User: The target is an FAD-dependent pyridine nucleotide-disulfide oxidoreductase from Actinophytocola, possibly just one domain of it.

Target sequence: MTTVDVEVVERLLKSEVEDPVVVLLQGQPQVIAAHEQDTEEYRGALFVASRRSLLDQLGDPRDSPPELERIAAILSDMADRLGA

Starting minibinder: NNPNSPKSIRARKAIKIFFKILAILIKIFFKIKNSGDPKAKDYLRALKKILEALMKLVKKEEAKAPPENASKFLQVRLMISNLIFRIERELAQ

Modelled complex:
């Protein structure tokens, strides 16, 4: 029951789009550019986190599998709290 | 790891308060964003300053807390940073 798993965190960190963010659309995590949140395609998607915020608060975890797992758990908890 | 230690109790109380404050500030953000008010950007700048002050308080409480609370403090810091990020996007428009 991990809404945001390590694969999603890695996609967020590696994304080449502008200001990438993780959103949930109909319960499915997606990595998109921040401005795509304003489009009809992502209307109603739940904002979970931006890469900028993650790096600012945690530093870059890409070389640490245990940190990636920890971040995935934290983002999943945040998604649950925000969606409640 | 003693969940009944005074430091652990203090940390959990602080975290609960921070989540309550954040819930209110998130609601205020959306009211401002959706308001159509010509002063909306001024209100967002004020909200950003409040969030920056809150971040300093959170970091101060986190420094006093035992390690078992670290994940919840990180969650609080990430939520504050996320809201600042959203404010900055609104100010750039």
């Amino acid at each position: 029951m991990t809404t945001v798993d390590v694969e999603v965190v890695e996609r967020l960190l590696k994304s080449e789009v502008e200001d990438p963010v993780v959103v949930l659309l109909q319960g499915q995590p997606q990595v998109i550019a921040a401005h795509e949140q304003d489009t009809e395609e992502y209307r109603g998607a739940l904002f979970v986190a931006s890469r900028r915020s993650l790096l600012d608060q945690l530093g870059d975890p890409r070389d640490s599998p245990p940190e990636l797992e920890r971040i995935a758990a934290i983002l999943s908890d945040m998604a649950d709290r925000l969606g409640a | 790891n003693n969940p009944n230690s005074p430091k652990s109790i203090r940390a959990r109380k602080a975290i609960k308060i921070f989540f309550k404050i954040l819930a209110i500030l998130i609601k205020i953000f959306f009211k401002i964003k959706n308001s159509g008010d010509p002063k909306a950007k001024d209100y967002l700048r004020a909200l950003k300053k409040i969030l920056e002050a809150l971040m300093k308080l959170v970091k101060k409480e986190e420094a006093k807390a035992p390690p078992e609370n670290a994940s919840k403090f990180l969650q609080v810091r990430l939520m504050i940073s996320n809201l600042i990020f959203r404010i900055e996007r609104e100010l750039a428009q």

Advisor: All structures and binding effects discussed here are computed by a model rather than measured.

User: Would Q75E in the binder tighten or loosen the grip on the target?

Advisor: Tighten it, the model predicts. On the binder's third helix, Q75 lies against the target's I74 and M78 and hydrogen-bonds to its R81. Glutamate keeps that packing and makes a salt bridge to R81, which apparently outweighs sitting near the target's negative D77. This variant becomes the parent sequence.

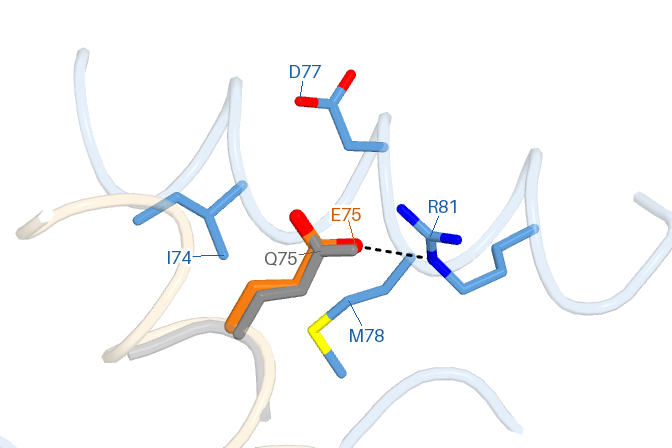
Q75E beside target I74, D77, M78 and R81, with the old side chain gray, the new one orange and target residues blue. The close-ups each come from a single predicted structure, whose polar contacts are dashed; the discussion ignores those that don't recur across predictions.

User: Does S71A+R77Y cost us anything in binding to the target?

Advisor: Yes, a great deal of predicted binding is lost. The binder's S71 hydrogen-bonds to target R70, and its R77 to both the side chain and backbone of target Q57. Alanine makes no lasting contact, and tyrosine merely rests against Q57. Losing these bonds probably hurts, though the blame cannot be divided. The parent sequence stays.

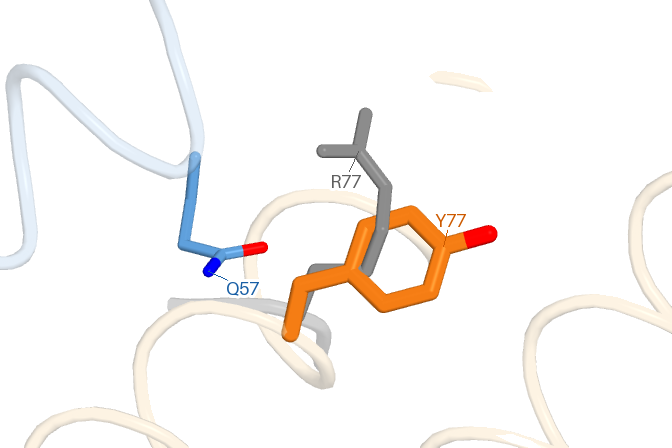
R77Y with target Q57.

User: Does F19L+F85V do anything to binding at all?

Advisor: Yes, it weakens predicted binding, so both are dropped. On the binder's first helix, L19 touches target R81 just as F19 does. The bigger change is on the third helix, where F85 spreads across the target's D19, V21, A34, F47, S50 and R52. Valine reaches only R52, making lost coverage the likelier cause.

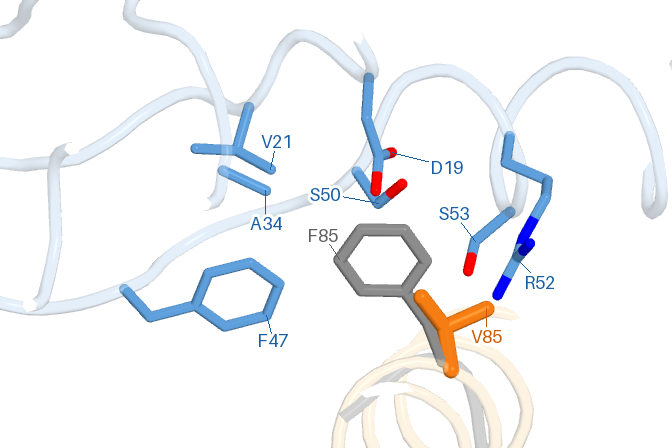
F85V among target D19, V21, A34, F47, S50, R52 and S53.

User: Characterise the effect of N82K on binding to the target.

Advisor: Strongly unfavourable: modelled binding suffers badly. The binder's N82 nestles against a target strand at F47 and A49, hydrogen-bonding to the backbone of V48 and S50 and to the nearby S53. Lysine trades this network for a backbone bond to F47 and packing against F47 and V48. It seems too long for the site, and is not kept.

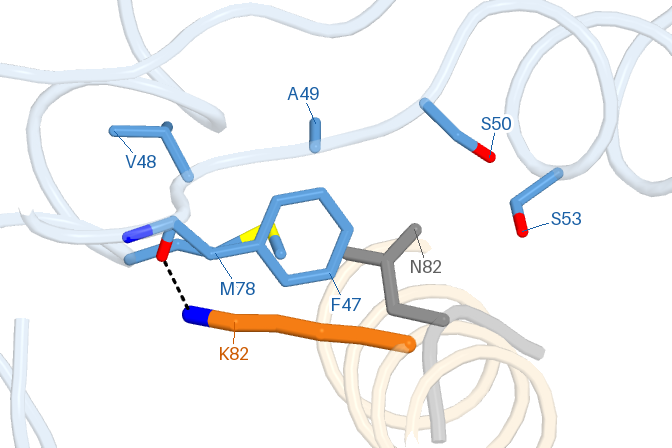
N82K beside target F47, V48, A49, S50, S53 and M78.

User: Would S81T tighten or loosen the grip?

Advisor: Loosen it, by prediction. The binder's S81 sits against target S53 and Q57, bonding to S53 through both backbone and side chain. Threonine keeps the packing and backbone bond but loses the side-chain bond, perhaps because its extra methyl group turns the hydroxyl away. Serine stays.

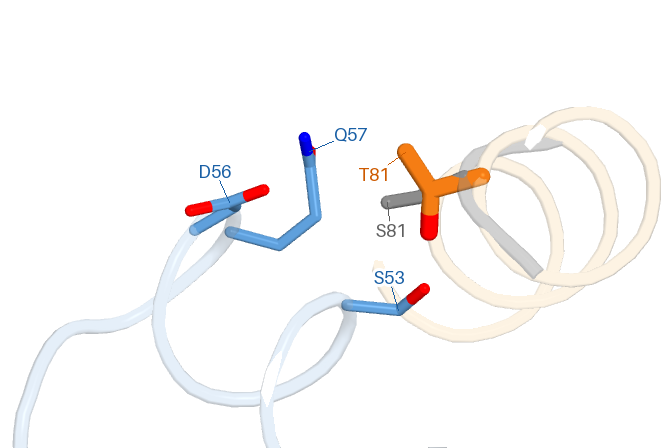
S81T near target S53, D56 and Q57.

User: Does S71D+Q93K cost us any binding?

Advisor: No, it is expected to gain binding. At binder position 71, aspartate turns a hydrogen bond with target R70 into a salt bridge and also packs against R70 and I74. At the binder's tail, Q93 hardly reaches target D38, whereas lysine forms a salt bridge with it. Either charge pair could account for the gain, and both substitutions join the parent sequence.

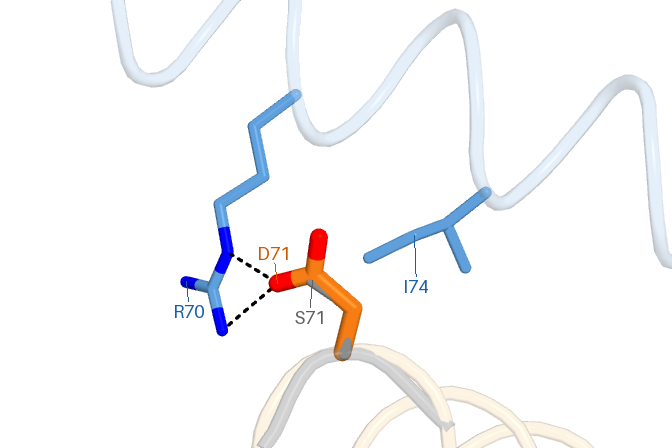
S71D with target R70 and I74.

User: Does I26N+S81L do anything to binding?

Advisor: Yes, the model has it weakening. Position 26, on the binder's first helix, only grazes target L82 with either residue. Leucine at 81 still packs against target S53 and Q57 but makes no hydrogen bond to S53, and the binder's R77 loses part of its hold on Q57. Together with S81T, this suggests that 81 suits a small hydrogen-bonding residue. Neither is retained.

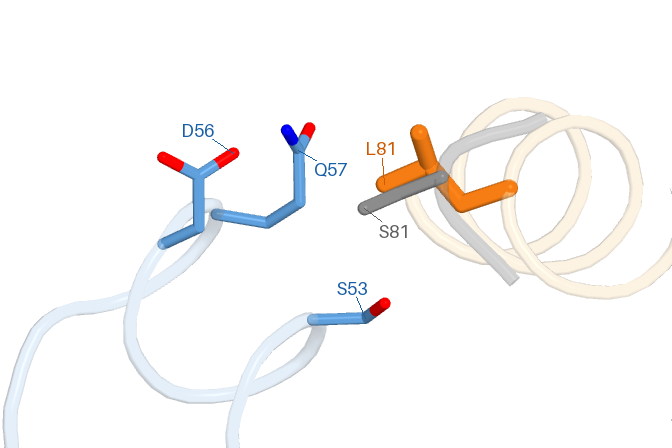
S81L near target S53, D56 and Q57.

User: Characterise the effect of F85D+R89Q.

Advisor: Very unfavourable: predicted binding falls sharply, and the parent sequence stands. Aspartate at 85 gains hydrogen bonds to target S50 and S53 and a salt bridge to R52, but abandons the ring's packing against D19, V21, A34 and F47. Glutamine at 89 swaps arginine's contact with target A34 and salt bridge to D38 for a hydrogen bond to D19. The new polar contacts apparently cannot replace what is lost.

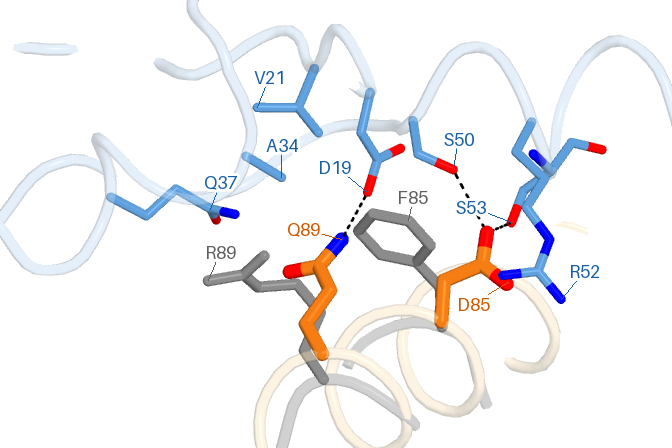
F85D+R89Q among target D19, V21, A34, Q37, S50, R52 and S53.

User: Would D71S+E75S tighten or loosen the grip?

Advisor: Loosen it considerably, in the prediction. The binder's salt bridges to target R70 and R81 both vanish, and the short serines only skim the helix surface around I74. Position 71 is merely back to its starting residue, but 75 gives up both charge and reach, which probably deepens the loss. Both acidic residues stay.

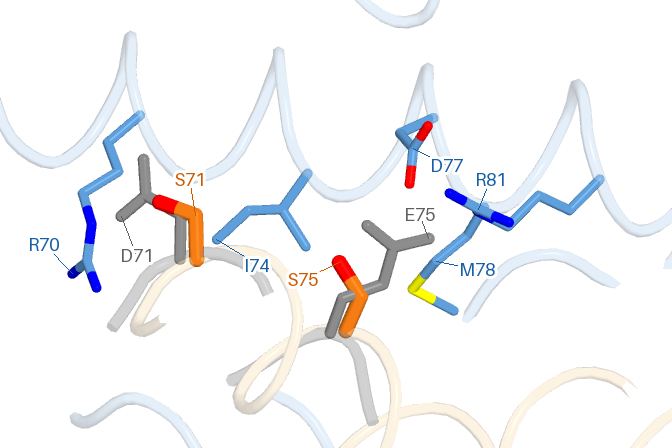
D71S+E75S beside target R70, I74, D77, M78 and R81.

User: Does L74F+E75R cost us anything?

Advisor: Yes, the computed loss of binding is large. Phenylalanine at binder position 74 touches the same target residues as leucine, L58 and I74. Arginine at 75 pairs with target D77 but puts a positive charge beside R81, and the binder's K72 loses its own salt bridge to D77. Charge reversal is the plausible culprit, though the bulkier ring may contribute. The variant is set aside.

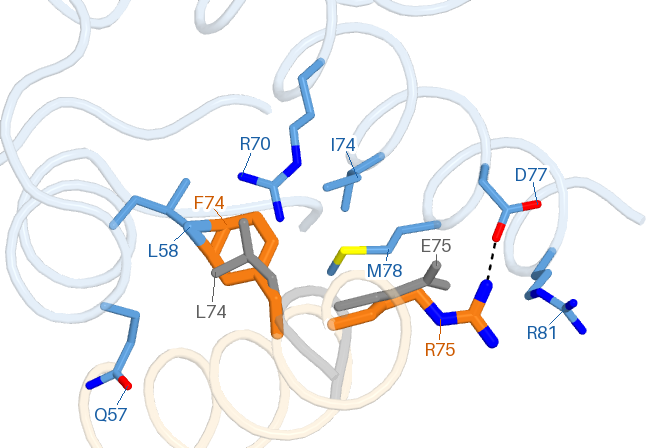
L74F+E75R among target Q57, L58, R70, I74, D77, M78 and R81.

User: Does E75L alone do anything to binding?

Advisor: Yes, it greatly weakens predicted binding. Leucine packs against the target's I74, D77, M78 and R81, so the site remains covered, but the salt bridge to R81 is gone. This single substitution suggests that hydrophobic packing here is no replacement for the charge. E75 remains.

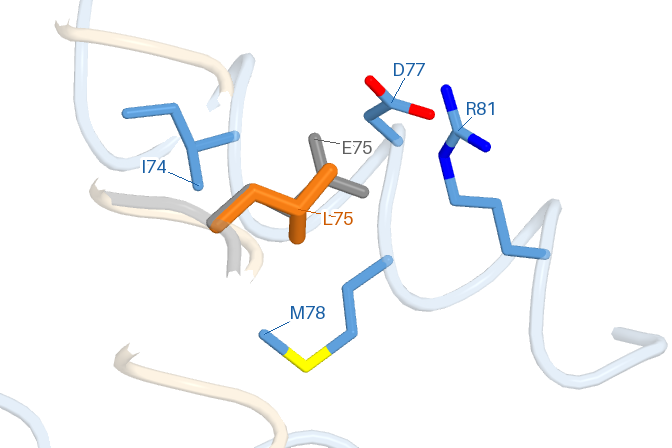
E75L beside target I74, D77, M78 and R81.

User: Characterise the effect of N82Y.

Advisor: Markedly unfavourable: binding is expected to suffer heavily. Tyrosine touches only target F47 and makes none of asparagine's hydrogen bonds, while the binder's neighbouring S81 loses its backbone bond to target S53. As with lysine, a large side chain seems unable to fit this polar niche. The parent sequence is unchanged.

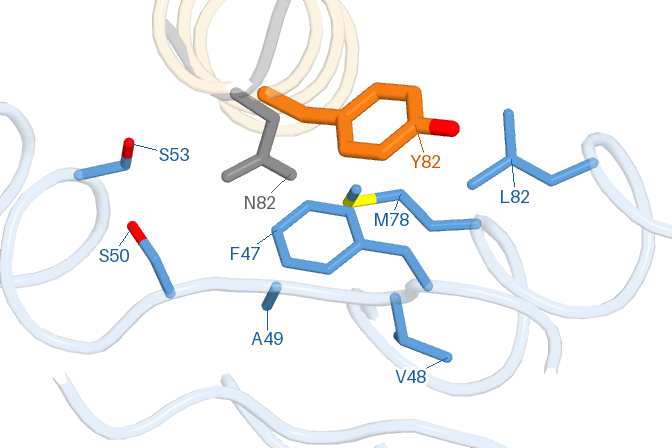
N82Y beside target F47, V48, A49, S50, S53, M78 and L82.

User: Would K72N tighten or loosen the grip?

Advisor: Neither, likely: predicted binding is about the same. The binder's K72 forms a salt bridge with target D77 but also lies near the positive R81. Asparagine has no stable contact with the target, so attraction and repulsion may disappear together and roughly cancel. The parent sequence keeps K72.

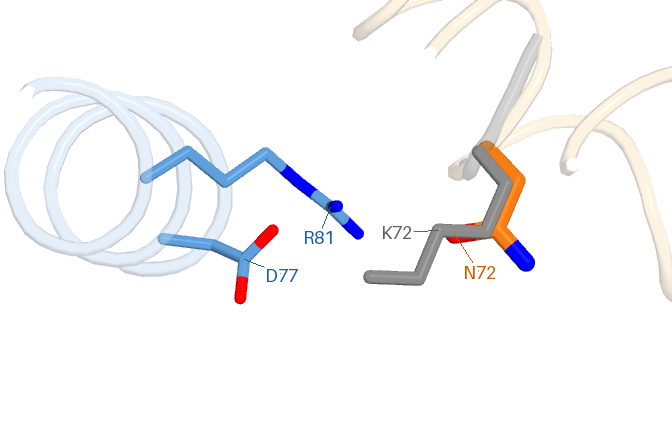
K72N near target D77 and R81.

User: Does L78S cost us any binding?

Advisor: Yes, modelled binding is lost. The binder's L78 packs against target Q57 and M78, and serine reaches only M78. The binder's D71 and R77 also lose packing contacts, so leucine's nonpolar bulk may help seat this stretch of helix. Leucine stays.

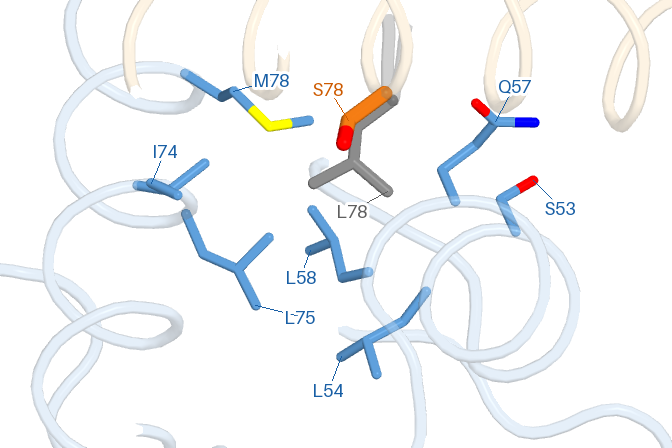
L78S among target S53, L54, Q57, L58, I74, L75 and M78.

User: Does F19T+E75M do anything to binding?

Advisor: Yes, it is predicted to weaken it, and neither is carried forward. Threonine at binder position 19 loses phenylalanine's contact with target R81. Methionine at 75 covers target I74, D77, M78 and R81 but cannot form the salt bridge, which again looks costly. The contacts do not explain why the drop is milder than with E75L.

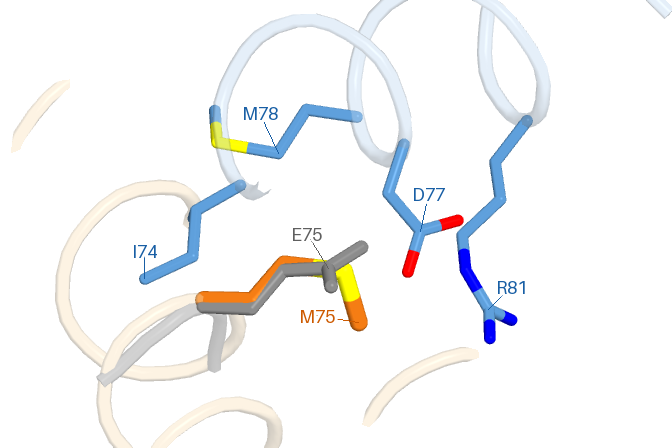
E75M beside target I74, D77, M78 and R81.

User: Characterise the effect of I26Y+N82D.

Advisor: Favourable: computed binding improves. Tyrosine at binder position 26 packs against target L82, which isoleucine scarcely reaches, and the binder's M79 now touches L82 too. Aspartate at 82, similar in size to asparagine, keeps the packing on target F47 and A49 and the bonds to S53 and the S50 backbone. It gives up the V48 backbone bond and gains one to the S50 side chain. Either substitution may be responsible, and both enter the parent sequence.

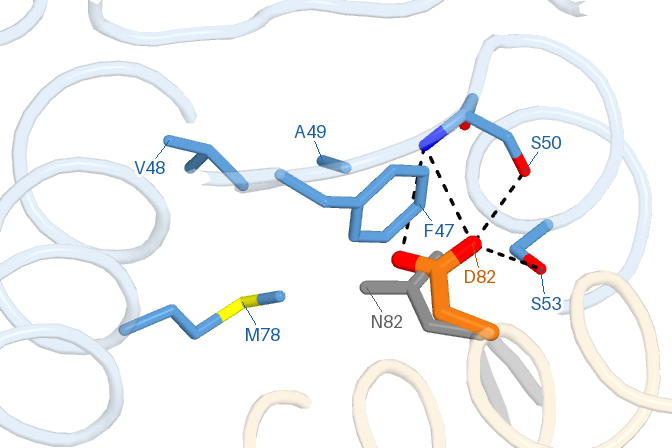
N82D beside target F47, V48, A49, S50, S53 and M78.

User: Would R86A tighten or loosen the grip?

Advisor: Probably neither, as the prediction hardly moves. The binder's R86 rests against target F47 without forming a salt bridge, and alanine preserves the contact. The long charged side chain therefore seems to add little. The parent sequence keeps R86.

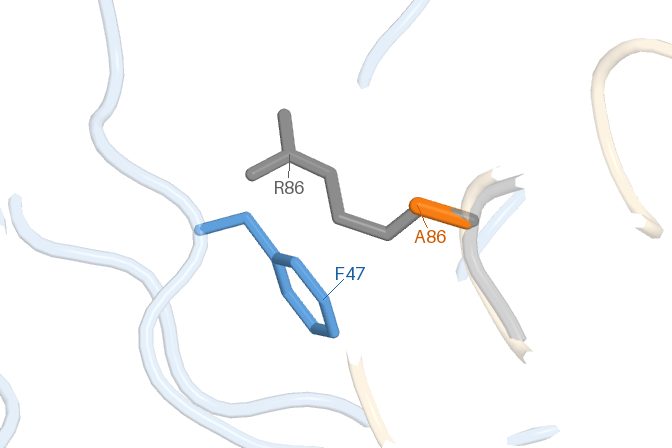
R86A with target F47.

User: Which design comes out best overall?

Advisor: The one carrying I26Y+S71D+Q75E+N82D+Q93K. It is predicted to bind far better than the starting design, and the model is confident of its interface.

Final sequence: NNPNSPKSIRARKAIKIFFKILAILYKIFFKIKNSGDPKAKDYLRALKKILEALMKLVKKEEAKAPPENADKFLEVRLMISDLIFRIERELAK

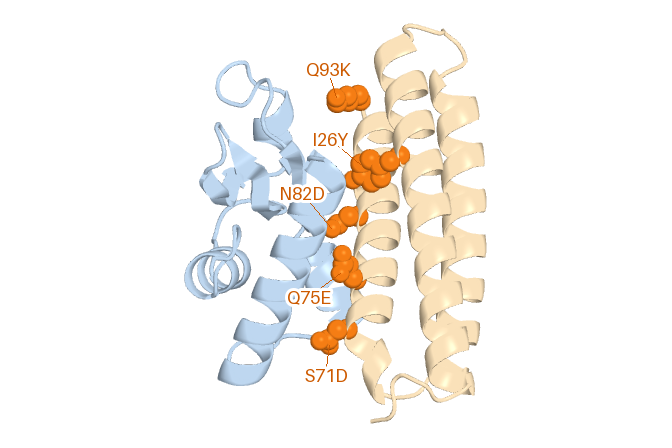
The whole final complex, with the target pale blue, the binder pale orange and the side chains that differ from the start as orange spheres.

User: What does this target want from a binder?

Advisor: The predictions favour an interface carried mainly by the binder's third helix, with charges matched to the target. The clearest case is glutamate at 75, facing target R81. Aspartate at 71 facing R70 and lysine at 93 facing D38 help as a pair, with their separate shares unknown.

In between, they favour small polar residues: serine at 81 and aspartate or asparagine at 82, hydrogen-bonding around target S50 and S53. Packing comes from leucine at 78 and, judging by paired substitutions, a broad aromatic ring at 85. The better designs also keep L74 against target L58 and I74, R77 bonded to Q57, and R89 paired with D38. On the first helix, F19 and Y26 add contacts with target R81 and L82, though neither is tested alone. Positions 72 and 86 each tolerate a smaller, neutral replacement.

The predictions argue against removing or reversing the charge at 75, enlarging 81, putting long or bulky residues at 82, and shrinking 78 or 85, even when the smaller residue brings new polar contacts.